# Reading a helical face of hemerythrin through a minibinder

A glutamate sits amid a patch of alanines and other nonpolar residues on the helical surface of this target, a hemerythrin from Burkholderiales. Facing it is a 92-residue minibinder built of strands. All structures and outcomes here are computed, and none is measured at the bench.

Target: MDNIYEALRESHDLQRKLCRQLVRIKPEDPRAQEIYRELRIELAAHAAAEERFLYAPILLDDLGLKPSRHALSEHHEIDECVEALGEARDNPKAWPELAKKLSHEVHHHLKEEETKFFQLSGKILSELQKSSLAGKYRRDLKRMRGVVA

Starting binder: MIIVFYVDGIKIQIIVINGNIVAKRVSARDEIISVEVKLEVLDDGTIIVTAIVKIRNKKDKNKVRTYELRQTATKNKDGDEDLEDSVKLIGN

Co-folded model of the target and the binder:
Amino acid sequence: MDNIYEALRESHDLQRKLCRQLVRIKPEDPRAQEIYRELRIELAAHAAAEERFLYAPILLDDLGLKPSRHALSEHHEIDECVEALGEARDNPKAWPELAKKLSHEVHHHLKEEETKFFQLSGKILSELQKSSLAGKYRRDLKRMRGVVA
Amino acid sequence: MIIVFYVDGIKIQIIVINGNIVAKRVSARDEIISVEVKLEVLDDGTIIVTAIVKIRNKKDKNKVRTYELRQTATKNKDGDEDLEDSVKLIGN
């Protein structure tokens, strides 16, 4: 049975896989840029769809205001890490540390979200919303992957 | 409503609640000088959000750009939303 949390976890699992690959690969390996590109696209597309179809509904509830603002702040930190790593494309000395920082921020955000934010959202969203938001998120994720590619 | 646009590698995020801008954000390398948002709701339920956003690079104050950002949300047959984005550079 599809629900918003299952849909989000699929992207989260891909993000974690790409982060592990990114940190393990040598910066001078041409595949490093391909892994970075795939991770950048997935992070950006996931964040946009999640903000629109999970955070926005939660933000409107009094219980969800602070957690949603925190989650948005963490998305911004990840965006900054992605940008910083991209700027280090031709700097193999800086790249490994920035890749580790990006991976750390992503893992931290995803763990906090899956352990705290999902539970909070479960108190706010109806069962019908959990199901209907899954479809909206998946559709927007696909669209946004094309937009940010 | 959370409005997200990507333009020239820049993410622009605007949060609108009850017709008011309650938050706006761009990457730390840039700053938003101004934002004007117009929201239109058509008879068929289509929502059009138009934002005029002026952005300045923090390290190069001469690098100023003005964008017209438009998002159109149209309901499809299944009751889901179809989204279209458009971005237009209107000043630099």
């Amino acid at each position: 049975m599809d629900n918003i949390y299952e849909a989000l976890r699929e992207s989260h699992d891909l993000q974690r896989k790409l982060c592990r690959q990114l940190v393990r690969i040598k910066p001078e390996d041409p595949r490093a840029q391909e892994i970075y590109r795939e991770l950048r696209i997935e992070l950006a597309a996931h964040a946009a769809a999640e903000e629109r179809f999970l955070y926005a509904p939660i933000l409107l509830d009094d219980l969800g205001l602070k957690p949603s603002r925190h989650a948005l702040s963490e998305h911004h930190e990840i965006d900054e890490c992605v940008e910083a790593l991209g700027e280090a494309r031709d700097n193999p000395k800086a790249w490994p540390e920035l890749a580790k920082k990006l991976s750390h921020e992503v893992h931290h955000h995803l763990k906090e979200e899956e352990t705290k934010f999902f539970q909070l959202s479960g108190k706010i969203l109806s069962e019908l919303q959990k199901s209907s938001l899954a479809g909206k998120y998946r559709r927007d994720l696909k669209r946004m992957r094309g937009v940010v590619a | 409503m959370i409005i997200v646009f990507y333009v020239d590698g820049i993410k622009i995020q605007i949060i609108v609640i009850n017709g008011n801008i309650v938050a706006k954000r761009v990457s730390a390398r840039d700053e938003i000088i101004s934002v004007e948002v117009k929201l239109e709701v058509l008879d068929d339920g289509t929502i059009i959000v138009t934002a005029i956003v002026k952005i300045r690079n923090k390290k190069d104050k001469n690098k100023v750009r003005t964008y017209e950002l438009r998002q159109t949300a149209t309901k499809n047959k299944d009751g889901d939303e179809d989204l279209e984005d458009s971005v237009k550079l209107i000043g630099n």

That glutamate is the target's Glu51, met at the outset by binder Ile2, Lys11 and Gln13. Each step applies its swaps to the current lead, the best design so far.

## 1. p.Lys11Leu

Binder Lys11, on strand 2, forms salt bridges with target Glu51 and Asp79. In silico, leucine here should lower affinity sharply. No reliable placement of the binder emerges, plausibly because the two carboxylates lose their positive partner.

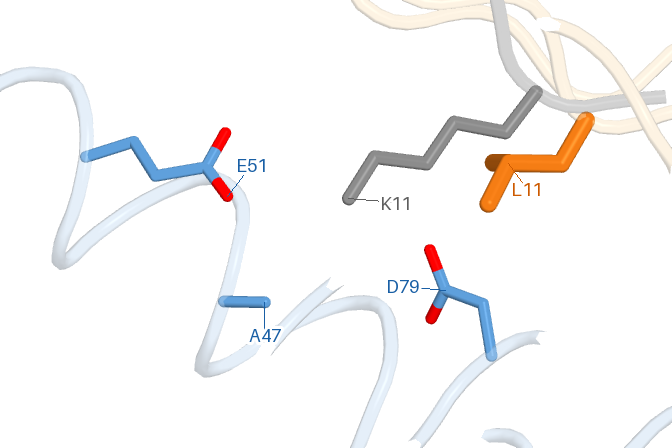
p.Lys11Leu beside target Ala47, Glu51 and Asp79, with the old side chain gray, the new one orange and target residues blue. The close-ups each come from a single predicted structure, whose polar contacts are dashed; the text follows the consensus of the predictions, so the two can differ.

## 2. p.Val22Thr

Binder Val22, on strand 3, has no consistent contact with the target. For predicted binding, threonine is beneficial, and this becomes the current lead. Thr22 only grazes target Arg69, while binder Ala28 loses its backbone hydrogen bond to target Glu80 and binder Arg29 stops packing against target Glu83. These contacts do not explain the gain.

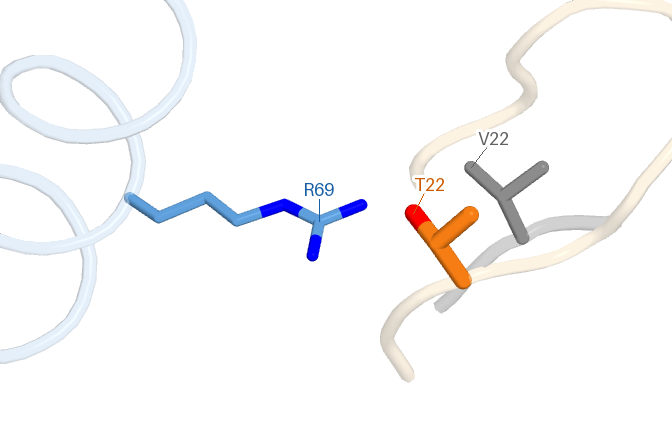
p.Val22Thr with target Arg69.

## 3. p.Ile2Val

Binder Ile2, on strand 1, rests against target Glu51, Tyr55, Ala56 and Leu72. The valine variant's modelled engagement fades. Val2 reaches only Glu51 and Ala56, suggesting that isoleucine's extra carbon helps fill this largely hydrophobic patch. Elsewhere, binder Leu83 trades target Arg143 for Phe53.

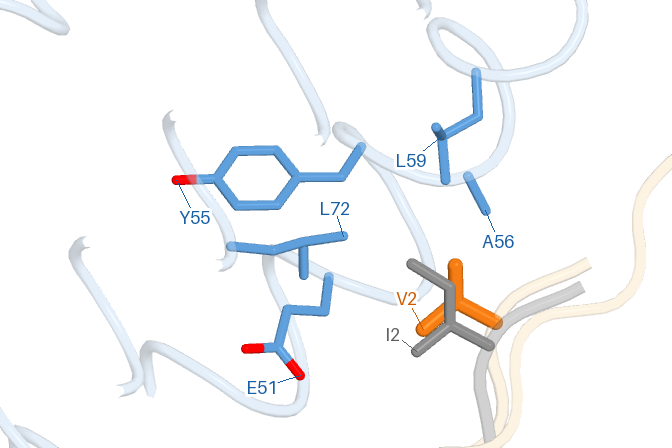
p.Ile2Val among target Glu51, Tyr55, Ala56, Leu59 and Leu72.

## 4. p.Val4Ile + p.Lys11Arg

Binder Val4, on strand 1, lies against target Ala48, and binder Lys11 bridges target Glu51 and Asp79. With both swaps, much predicted affinity is lost. Arg11 keeps both bridges, Ile4 adds Glu51, and binder Val26 meets Asp79, but binder Arg25 leaves target Leu72 and His76. The extra bulk may unseat the sheet, though neither swap can be blamed alone.

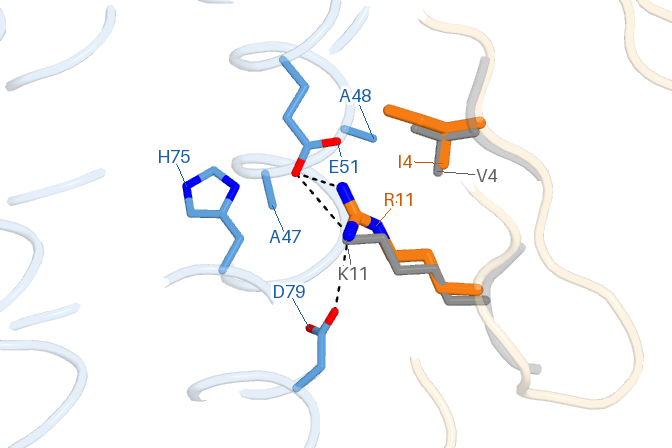
p.Val4Ile + p.Lys11Arg with target Ala47, Ala48, Glu51, His75 and Asp79.

## 5. p.Gln13Asn

Binder Gln13, on strand 2, hydrogen-bonds to target Glu51. With asparagine, computed binding is far worse than the current lead's, and the binder's position becomes uncertain. Asparagine is probably too short to keep the bond and too polar to compensate by packing.

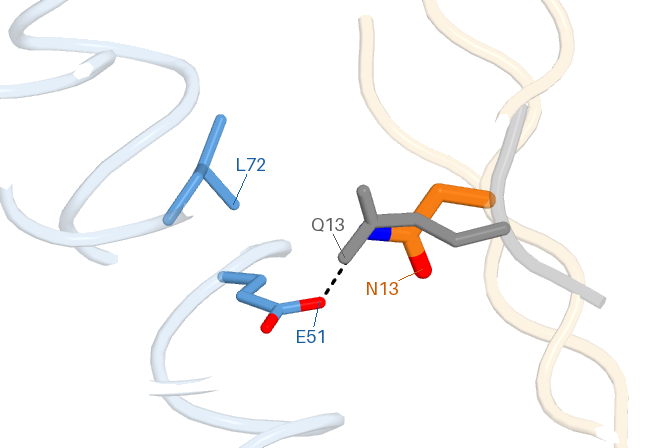
p.Gln13Asn with target Glu51 and Leu72.

## 6. p.Ala28Lys

In the current lead, binder loop residue Ala28 makes a backbone hydrogen bond to target Glu83. Lysine is predicted to stabilize the complex and is carried forward. Lys28 merely brushes Glu83, and the salt bridge to target Arg139 passes from binder Asp82 to binder Asp80. Positive charge may suit this acidic stretch, but no new bridge from the lysine supports that idea.

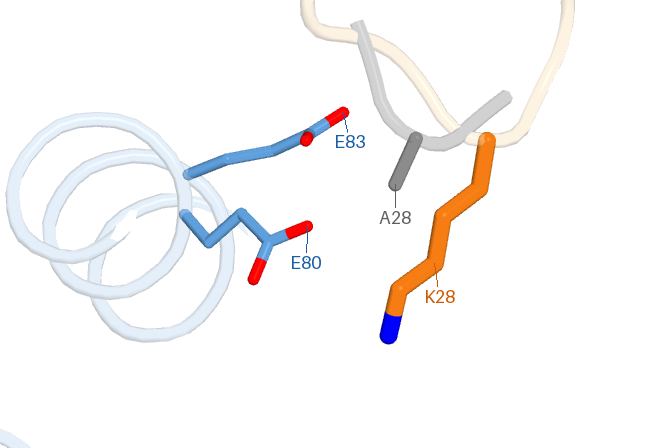
p.Ala28Lys with target Glu80 and Glu83.

## 7. p.Val26Lys + p.Asp85Gln

Binder loop residue Val26 leans on target Asp79, while binder Asp85, on strand 7, pairs with target Arg143. In silico, these swaps should lower affinity greatly. Lys26 lies against target His76, and binder Lys28 against target Glu83. Gln85 only skims target Arg52 and Arg143, and binder Leu83 also leaves Arg143. The lost salt bridge is a plausible cause, but it is not isolated.

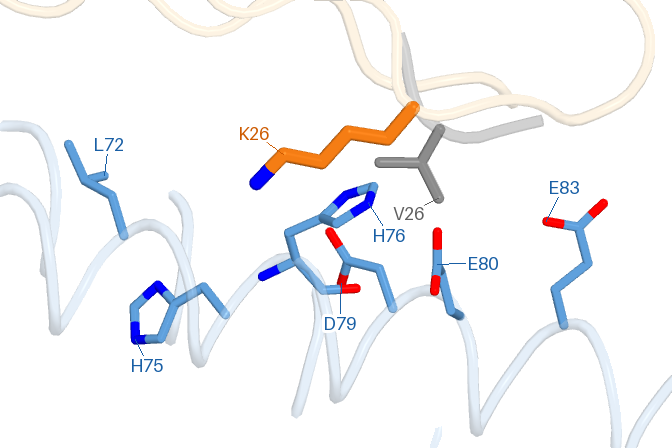
p.Val26Lys with target Leu72, His75, His76, Asp79, Glu80 and Glu83.

## 8. p.Asp30His + p.Val41Thr + p.Ala51Val

Binder Asp30 and Val41, on strand 4, and binder Ala51, on strand 5, make no lasting target contacts. For modelled binding, the trio is beneficial, and all three enter the current lead. The new residues also stay clear of the target, and binder Ile17 loses target Leu59. An effect on the binder's own fold is conceivable, but the contacts offer no explanation.

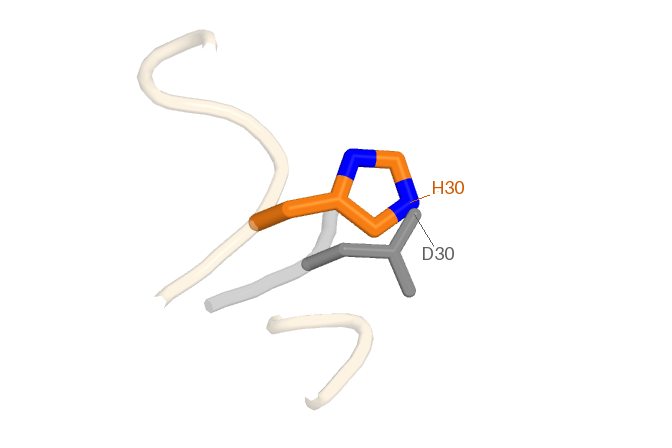
p.Asp30His, with no target residue near enough to show.

## 9. p.Val26Thr

Binder Val26 now sits just within reach of target His76. The threonine variant's predicted engagement remains about steady, so valine stays. Thr26 is equally peripheral, which probably explains the tolerance, although binder Lys28 loses a backbone hydrogen bond to target Glu80.

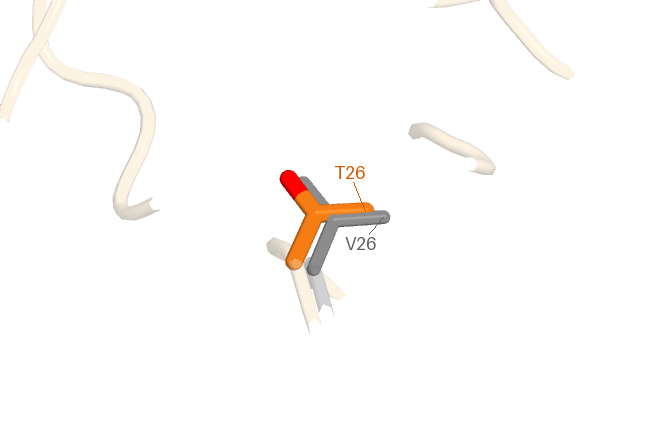
p.Val26Thr, with no target residue close enough to draw.

## 10. p.Tyr6Trp + p.Arg29Lys

Binder Tyr6, on strand 1, nestles against target Ala44, Met144 and Val148. Binder loop residue Arg29 forms salt bridges with target Glu80, Glu83 and Glu87. With these swaps, computed affinity is neither appreciably gained nor lost, and the current lead stands. Trp6 gives up Met144, and Lys29 bridges only Glu83 and Glu87. Keeping an aromatic ring and a positive charge may be enough.

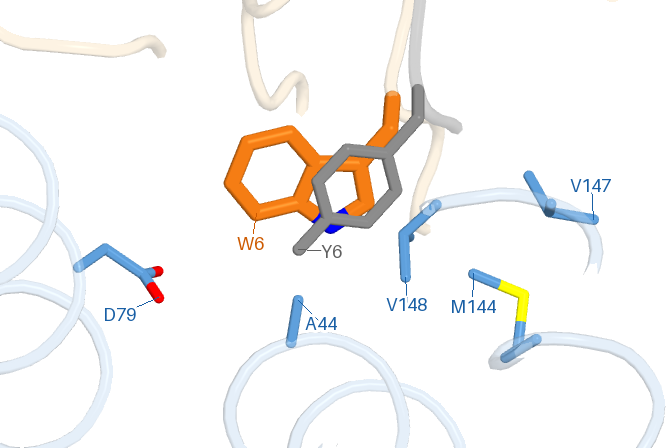
p.Tyr6Trp with target Ala44, Asp79, Met144, Val147 and Val148.

## 11. p.Lys11Tyr + p.Arg29His + p.Gln71Glu

Binder Lys11 and Arg29 hold the target's acidic groups, while binder Gln71, on strand 6, grazes target Arg52 and Arg143. Predicted binding after these swaps is far worse than the current lead's, with no trustworthy arrangement of the complex. Removing two positive charges opposite an acidic surface is the likely problem, though the three effects cannot be separated.

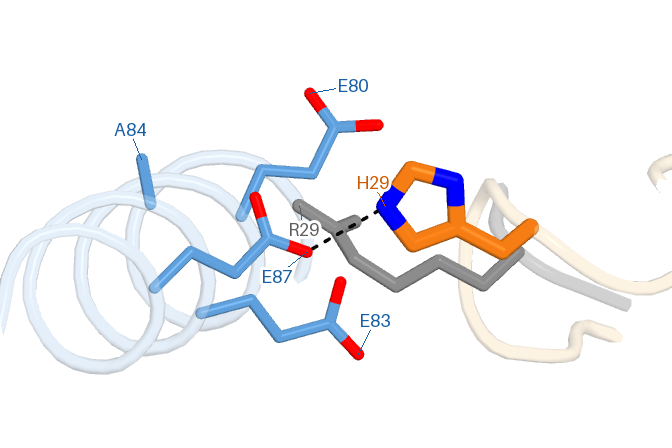
p.Arg29His with target Glu80, Glu83, Ala84 and Glu87.

## 12. p.Asp80Trp

Binder Asp80, on strand 7, packs and forms a salt bridge with target Arg139. Tryptophan leaves the modelled complex about as stable as before and is not retained. Its ring spreads over target Ser132, Gly135, Lys136 and Arg139, so broader packing may offset the lost charge pair.

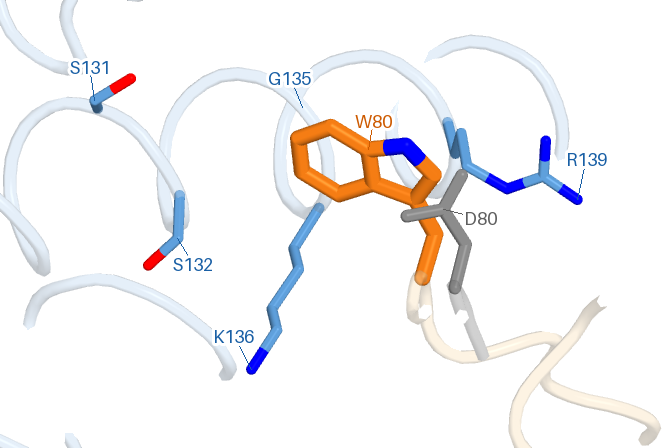
p.Asp80Trp with target Ser131, Ser132, Gly135, Lys136 and Arg139.

## 13. p.Ile2Asn + p.Gln71Met

Binder Ile2 covers target Glu51, Tyr55, Ala56 and Leu72, and binder Gln71 lightly touches target Arg52 and Arg143. In silico, this pair should lower affinity steeply. Asn2 keeps Glu51 and gains Arg52, including a backbone hydrogen bond, but abandons the hydrophobic residues. Met71 just reaches Arg52, and binder Tyr6 loses target Met144. The valine result suggests that position 2 bears at least some responsibility.

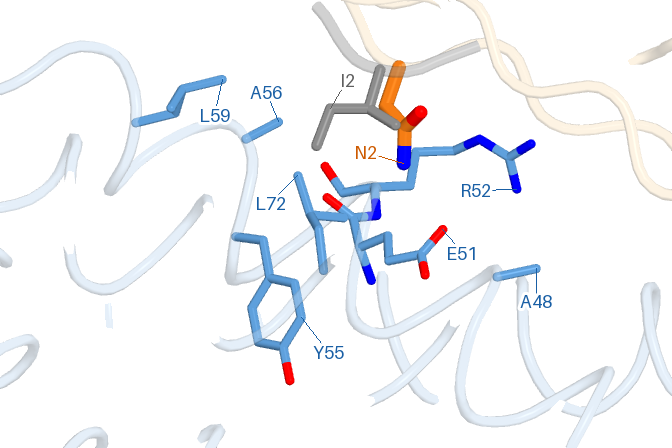
p.Ile2Asn among target Ala48, Glu51, Arg52, Tyr55, Ala56, Leu59 and Leu72.

## 14. p.Lys11Leu

This swap returns on the current lead, where binder Lys11 still bridges target Glu51 and Asp79. For predicted binding, it is strongly detrimental. Leu11 only packs against Asp79, and the binder shifts. Its Ile2 leaves target Tyr55, Ala56 and Leu72 for Arg52, while its Val4 meets target Met144 and its Tyr6 meets target Arg40. The lysine appears to hold the sheet in position.

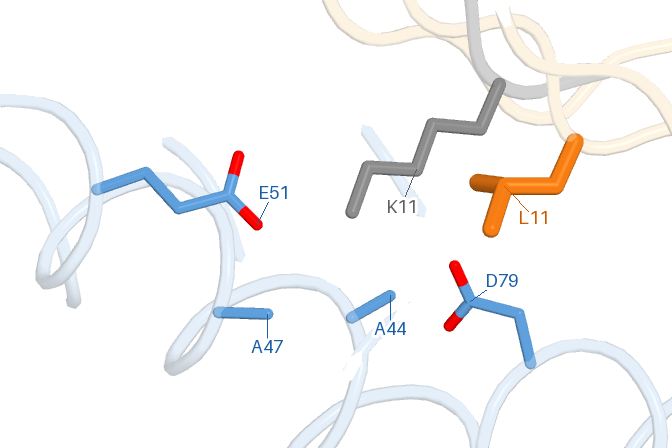
p.Lys11Leu with target Ala44, Ala47, Glu51 and Asp79.

## 15. p.Gln13Leu + p.Lys28Ala

Binder Gln13 hydrogen-bonds to target Glu51, and binder Lys28 meets target Glu80 through packing and a backbone hydrogen bond. This variant's computed engagement intensifies, making it the current lead. Leu13 packs against Glu51, and the restored Ala28 keeps the backbone bond. Leucine may supply nonpolar packing that asparagine cannot, while Lys11 satisfies the carboxylate, but neither swap earns the credit alone.

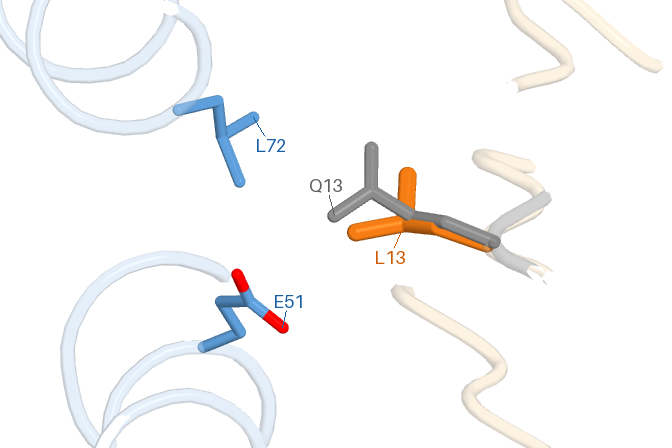
p.Gln13Leu with target Glu51 and Leu72.

## The resulting design

The best design comes from step 15 and differs from the start by p.Gln13Leu + p.Val22Thr + p.Asp30His + p.Val41Thr + p.Ala51Val. It is predicted to bind far better than the start, with a confidently modelled interface.

Final binder: MIIVFYVDGIKILIIVINGNITAKRVSARHEIISVEVKLETLDDGTIIVTVIVKIRNKKDKNKVRTYELRQTATKNKDGDEDLEDSVKLIGN

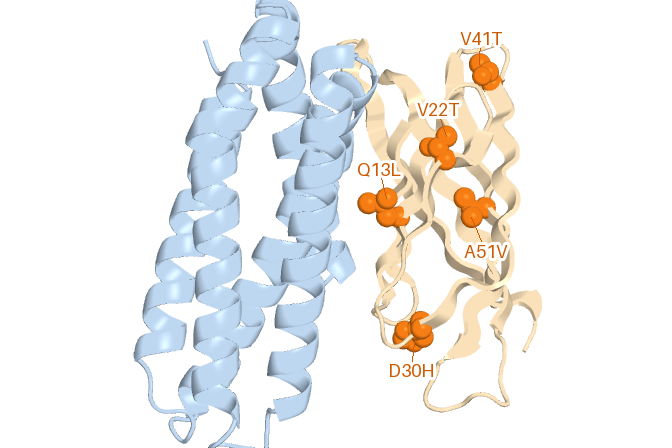
The final complex, with the target pale blue, the binder pale orange and side chains that differ from the start as orange spheres.

## What this target wants

The predictions favor lysine at binder position 11, bridging target Glu51 and Asp79, and isoleucine at position 2, covering target Tyr55, Ala56, Leu59 and Leu72. At binder position 13, glutamine can hydrogen-bond to Glu51, while the best design packs leucine against it.

Around that center, the favored designs keep an aromatic at binder position 6 near target Ala44 and Val148, and a positive residue at 29 facing target Glu83 and Glu87. They also retain binder Arg25 against target Leu72 and His76, and binder Asp85 paired with target Arg143, although neither is tested alone.

The predictions argue against removing the charge at binder position 11, shrinking Ile2 or placing asparagine at 13. Enlarging positions 4 and 11 together also fares badly, even with the salt bridges intact.